The target is an HTH marR-type domain-containing protein.

Target sequence: MSPSSVKPSTARNQVNVIDLKKLDPLDDALALMYFGWRGMTRAADEYLATVGLSRVHHRILYAVLRGDGITMSDLLAILQISKQALHRPMKQLLDEGYVAVKRDPARHRFKILELTPAGRTVERIASGHERKIMARAFKKAGAGSQAAWSAVMAEAARD

Starting nanobody, numbered sequentially along its chain: QVQLQESGGGLVQAGGSLRLSCAAAGRISTLVDIGWFRQAPGKEREFVGTMRRSTGRTYYADSVKGRFIISRDNAKNTVYLQMNSLKPEDTAVYYCAASNWLFRTTLLVNYWGQGTQVTVSS

Modelled complex:
């Protein structure tokens, strides 16, 4: 069904007009999830590219740092990815000296992952970019926005 | 789904000890951390300590280090909180908590128990 409104920028492409008012009322929330995540990560991803890394590497660095002594199997569980999907980015992080494997000093039979000083620096800078964007967004959205956003995101993340 | 059931709360004298239990049931194989929070009257729920299920490694809030010990019995799928040298300030409802993620705040907790009251008399 052709919508009653026509966008002026699409004179040659008018055949693709979509009536957005017939979509589910939550479709904007779905779109904002995608665009918000892209906006939050953009500066961090640009930084990561300058050191030859990508989004998946930051996910690994973040989990290893915050996990404070996680195993490879913990990492797979946290990231919810296959062993095969983890193999190449992890090999790069190990080979380039961002992550190290060590024995757990308290439980010697377990091998754990730790960030090297270089890995901690990369993670801190990448997360710093993301925190800056989120802090600005919460400030602009006003009092109570961070608490509301956190409650929504925590519920969406529930299993 | 995961279900958590606490037990072992009660009244205890200052300086005494108490052990809480948390029995876990359901899809527990996907959990990364299982541990404890507490909520004193009029205060926000605060982190007490957690155990990494894979290794048994434990992490504690500064306020309880050296006095509280988290342990487990894998045969019973039960995590314990041994509370020693109790103080009136430890009076709170204690909650078992579990997550498929690492937690130190309530926001990343996926599953909560019902809570068990601990009261420390002076």

All structures and outcomes here are computed predictions, untested by experiment.

Q: What does Y111H do in the binder's CDR3?

A: The variant ranks about level with the start, which remains the incumbent, or best design so far. Histidine rests against target Asp159 as tyrosine does and adds a hydrogen bond to it, while binder Leu102 loses touch with target Arg66.

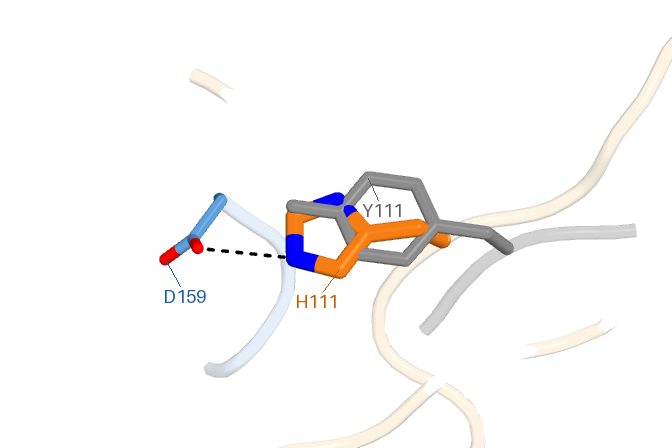
Y111H beside target Asp159, with the old side chain gray, the new one orange and the target blue. In every panel, a dashed line is a polar contact in that particular model; the text goes by what most predictions agree on, which may be fewer bonds.

Q: How does N100P, also in CDR3, fare?

A: The ranking hardly moves, and Asn100 stays. Both side chains only graze target Ile78. A new hydrogen bond from binder Arg52 to the backbone of target Gly69 brings no evident benefit.

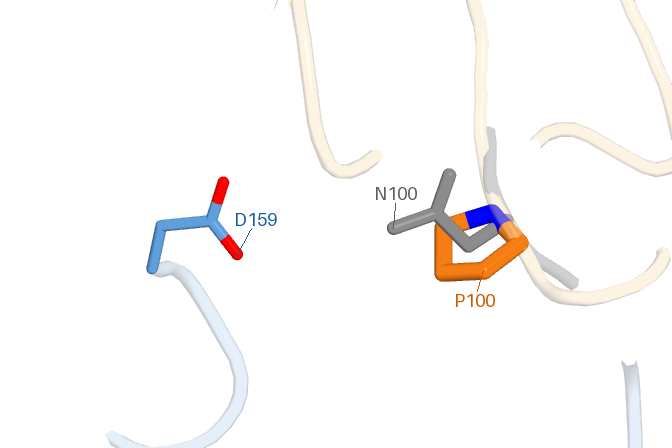
N100P, shown with target Asp159.

Q: What about D33E in CDR1 with T55I in CDR2?

A: This variant ranks better and becomes the incumbent. The contacts do not explain why: neither acid at position 33 steadily meets the target, and Ile55 repeats threonine's contact with target Phe110 and its backbone hydrogen bond to target Arg107.

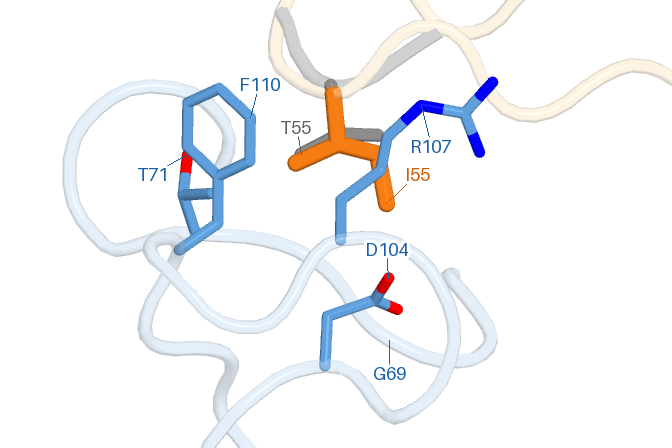
T55I among target Gly69, Thr71, Asp104, Arg107 and Phe110.

Q: What follows from R52S and G56Y in CDR2?

A: The pair scores far below the incumbent and is dropped. Serine gives up Arg52's hydrogen bond to the backbone of target Gly67 and its contact with target Asp74. Tyr56 keeps the backbone bond to target Arg107 and also leans against it. Losing arginine's reach is a plausible cause, though replacing glycine may also strain the loop.

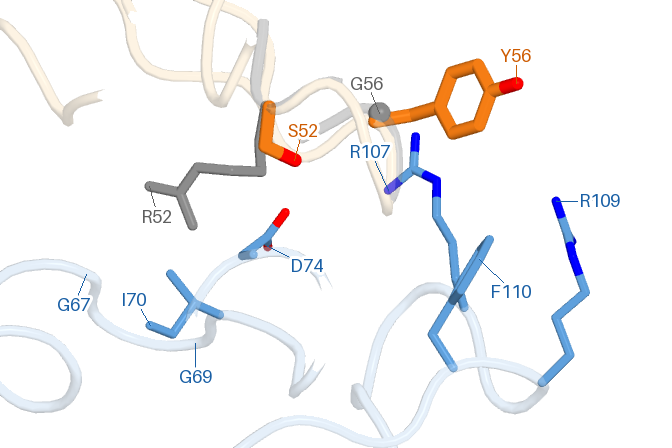
R52S and G56Y near target Gly67, Asp74 and Arg107.

Q: How does CDR2 respond to I55P with G56S?

A: A much weaker binder is expected, so the incumbent stands. Both positions lose their backbone hydrogen bonds to target Arg107, and position 55 leaves target Phe110. Proline restricts a backbone and serine allows fewer shapes than glycine, so together they probably distort this turn.

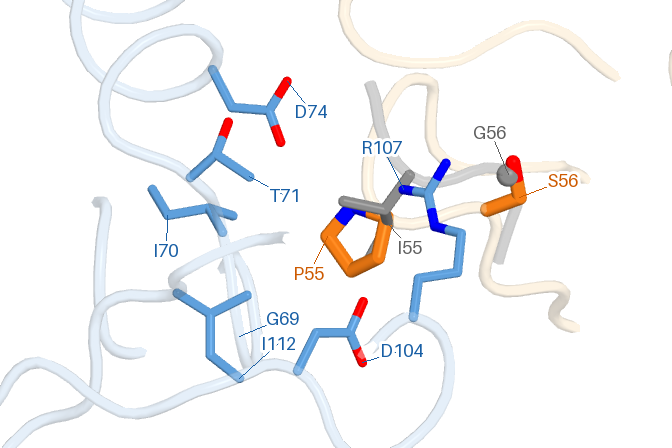
I55P and G56S with target Gly69, Thr71, Asp104 and Arg107.

Q: What happens with T30R in CDR1 and I55Y in CDR2?

A: The variant scores above the incumbent and replaces it. Where Thr30 only brushes target Ala77, Arg30 hydrogen bonds to target Gln80. Tyr55 retains isoleucine's contacts, spreads across target Gly69, Thr71, Asp104 and Ile112, and hydrogen bonds to the Gly69 backbone. A broad ring with a polar tip seems suited to this partly greasy, partly polar patch, although either substitution could supply the gain.

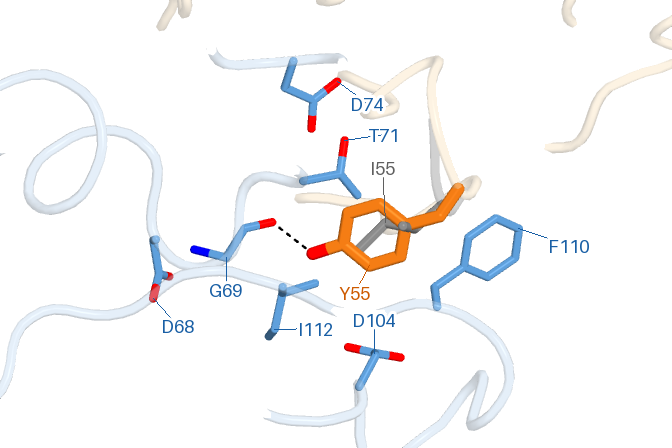
I55Y amid target Gly69, Thr71, Asp104, Phe110 and Ile112.

Q: What is the effect of R57W alone in CDR2?

A: It ranks worse and is not kept. Arg57 forms a salt bridge with target Asp68 and hydrogen bonds to its backbone, whereas tryptophan merely skims it. Binder Tyr59 also loses its bond to that backbone. This acidic spot appears to prefer a positive partner to a neutral ring.

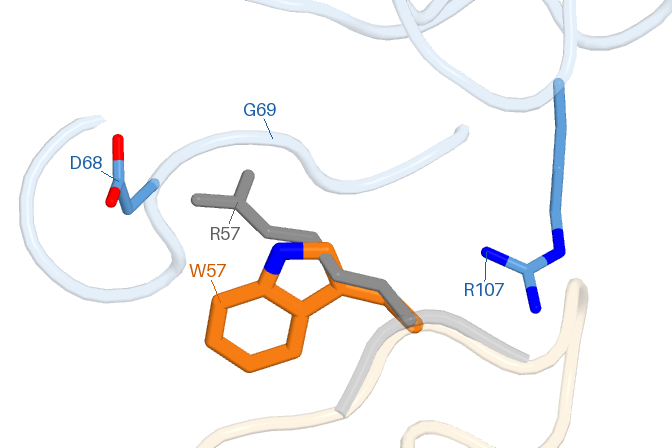
R57W next to target Asp68, Gly69 and Arg107.

Q: Where does R30S in CDR1 with R52V in CDR2 rank?

A: It ranks far worse, so both arginines remain. Ser30 loses the hydrogen bond to target Gln80, and Val52 cannot make arginine's bonds to the backbones of target Gly67 and Gly69. Binder Gly56 also releases target Arg107. Together with the R52S variant, this suggests that position 52 needs a long hydrogen bond donor, though neither variant isolates it.

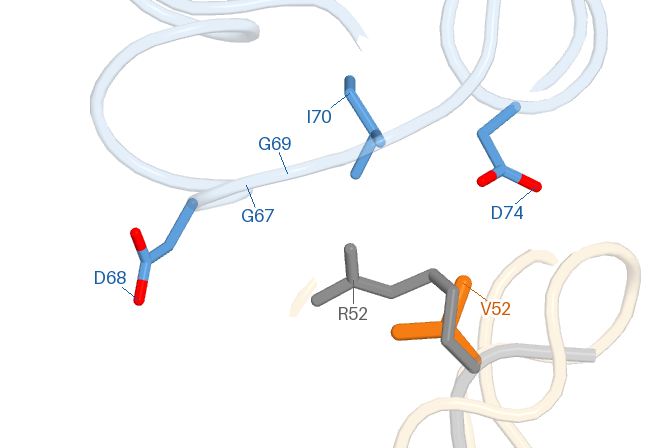
R52V facing target Gly67, Asp68, Gly69, Ile70 and Asp74.

Q: How does N110I in CDR3 compare?

A: It is expected to enhance affinity and joins the incumbent. Asn110 makes only glancing contact with target Ala157 and Arg158, while isoleucine settles against Arg158, perhaps using the nonpolar stretch of that long side chain. Shifts elsewhere may matter too: binder Arg52 trades contact with target Asp74 for a bond to the backbone of target Asp68, and binder Trp101 takes over from Leu102 against target Arg66.

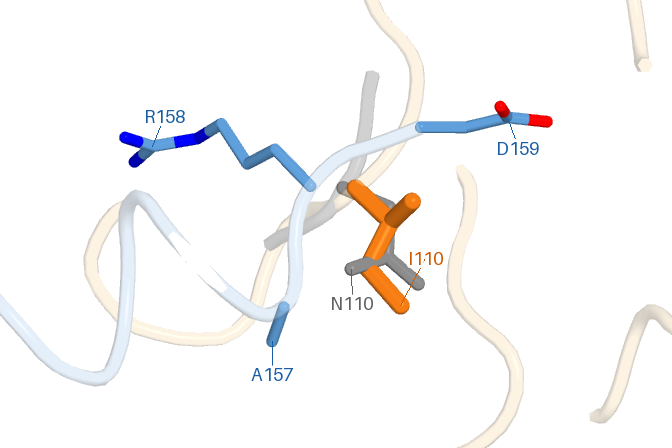
N110I alongside target Ala157, Arg158 and Asp159.

Q: What comes of S54W with R57T in CDR2?

A: Predicted affinity falls sharply, and both substitutions are discarded. Trp54 lies against target Asp74 but lacks serine's hydrogen bond to it. Thr57 loses every contact arginine has with target Asp68. Added bulk apparently does not make up for the polar bonds lost at these acids.

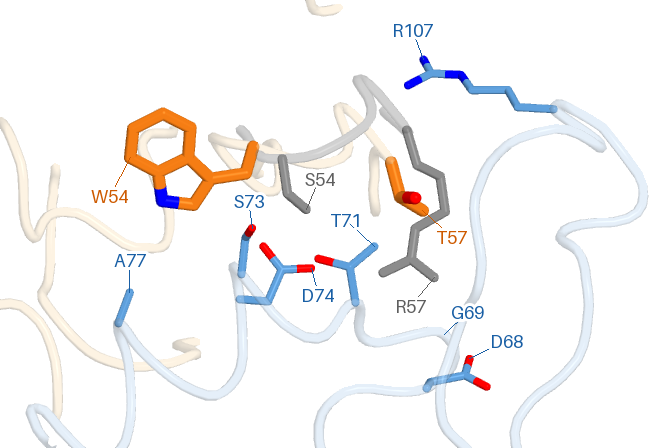
S54W and R57T near target Asp68, Thr71, Asp74 and Arg107.

Q: And R30M in CDR1 with N100L in CDR3?

A: The variant scores far below the incumbent and is set aside. In this incumbent, Arg30 and Asn100 only brush the target around Ala77 and Gln80, and their replacements also make faint contacts. Binder Arg52 loses its bond to target Asp68, but other bonds appear, so the contacts leave the size of the drop unexplained.

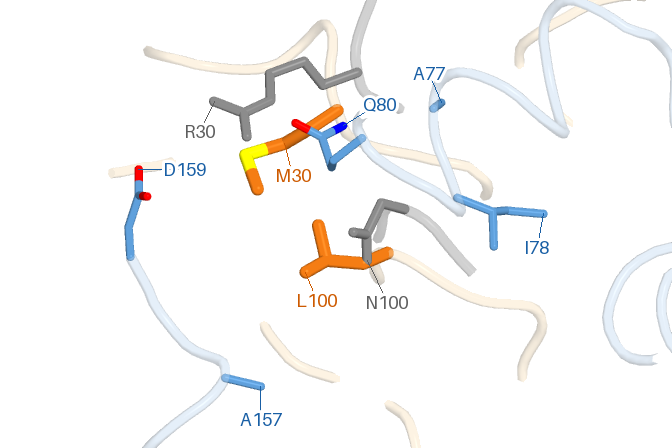
R30M and N100L with target Ala77, Ile78, Gln80, Ala157 and Asp159.

Q: What if CDR2 carries S54T and R57W?

A: The pair ranks far worse and is not adopted. Threonine preserves serine's hydroxyl and its bond to target Asp74, while tryptophan again forfeits the salt bridge to target Asp68. That loss probably contributes, since R57W also ranks worse alone.

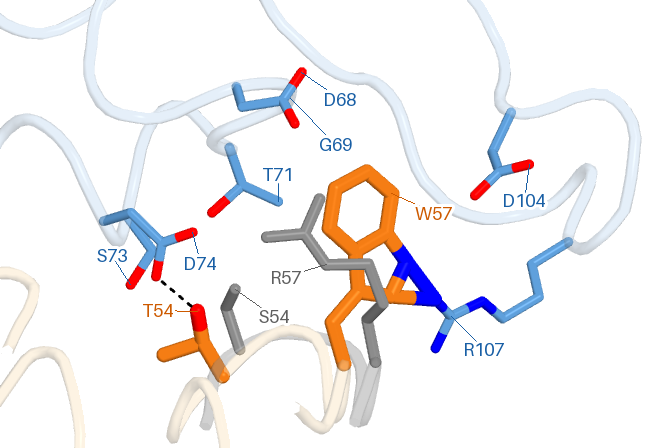
S54T and R57W beside target Asp68, Asp74, Asp104 and Arg107.

Q: How do R57Y in CDR2 and Y111R in CDR3 perform?

A: They are expected to reduce affinity greatly, so neither is retained. Tyr57 hydrogen bonds to target Asp68 but has no charge for a salt bridge. Arg111, despite its positive charge, scarcely meets target Asp159, which Tyr111 both contacts and hydrogen bonds in the incumbent. Binder Gln1, Val2 and Arg30 engage Asp159 instead, apparently without compensating.

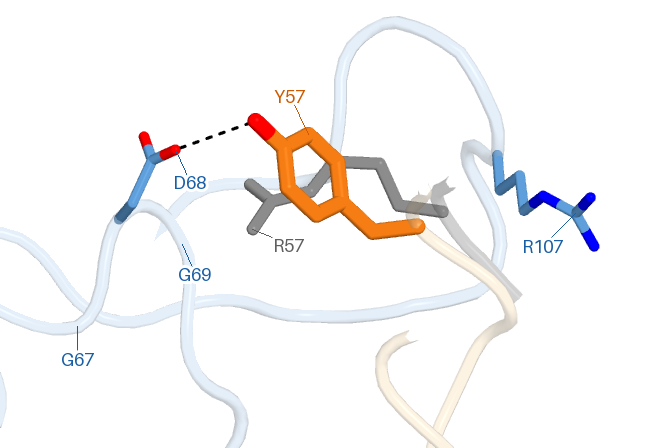
R57Y near target Gly67, Asp68, Gly69 and Arg107.

Q: What results from Y55T in CDR2 with L107E in CDR3?

A: A weaker binder is expected, and the incumbent holds. Thr55 keeps the backbone bond to target Arg107 and the contact with target Phe110, but gives up tyrosine's wider coverage. Leu107 sits against target Ser150 and Ala154, whereas glutamate only grazes Ala154, perhaps because charge suits that helical surface poorly. Either loss could account for the result.

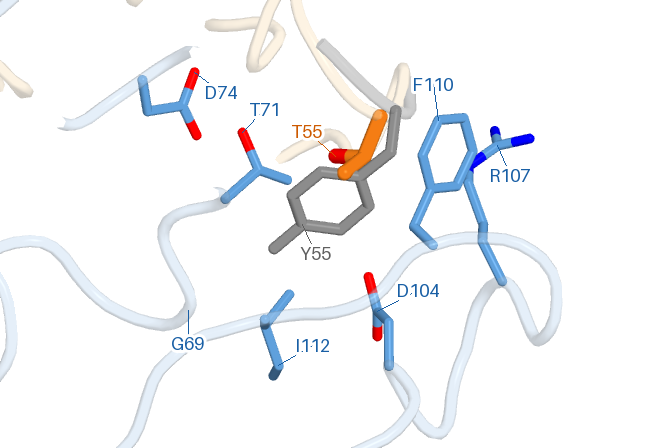
Y55T among target Gly69, Thr71, Asp104, Arg107, Phe110 and Ile112.

Q: What do Y55R in CDR2 and W101V in CDR3 do together?

A: The variant ranks far worse and is rejected. It removes the ring of Tyr55 and that of Trp101, which covers target Ala63, Arg66, Gly67 and Ile78. Its placement on the target is too uncertain to describe new contacts, which may reflect the loss of aromatic anchors in both loops.

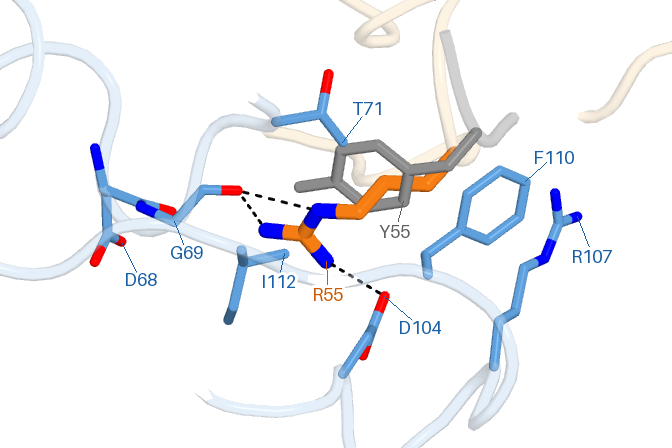
Y55R with target Gly69, Thr71, Asp104, Arg107, Phe110 and Ile112.

The best design overall carries T30R, D33E, T55Y and N110I. It ranks far better than the start, and its interface is predicted with confidence.

Final sequence: QVQLQESGGGLVQAGGSLRLSCAAAGRISRLVEIGWFRQAPGKEREFVGTMRRSYGRTYYADSVKGRFIISRDNAKNTVYLQMNSLKPEDTAVYYCAASNWLFRTTLLVIYWGQGTQVTVSS

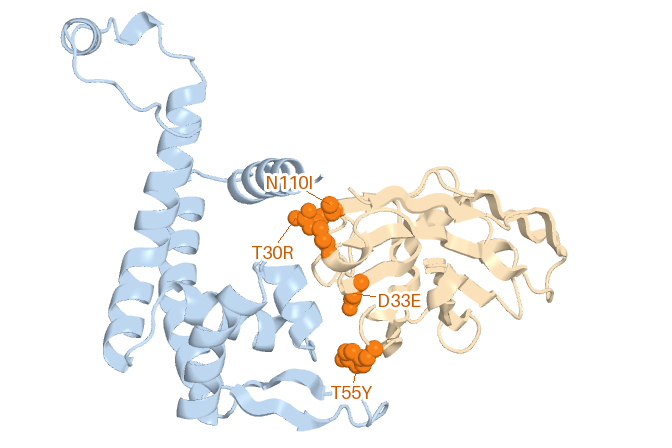
The whole final complex, with the target pale blue, the binder pale orange and side chains that differ from the start as orange spheres.

Against this target, the predictions favor a binder whose CDR2 supplies most of the polar bonds. That means a long donor, Arg52, for the target backbone from Gly67 to Gly69, a positive Arg57 for target Asp68, and a small hydroxyl, Ser54, for target Asp74. Binder Tyr55 offers a broad ring to the patch around target Phe110, and with flexible Gly56 it holds target Arg107 through backbone bonds.

In CDR3, they favor large, mostly nonpolar side chains: Trp101 against target Arg66 and Ile78, Leu107 against target Ser150 and Ala154, and Ile110 against target Arg158. Target Asp159 appears to accept tyrosine or histidine at binder position 111.

The predictions disfavor removing the binder's charge at 57. On the less certain evidence of paired substitutions, they also disfavor short side chains at 52, proline at 55, replacing Gly56, an acid at 107, and giving up the rings at 55 and 101.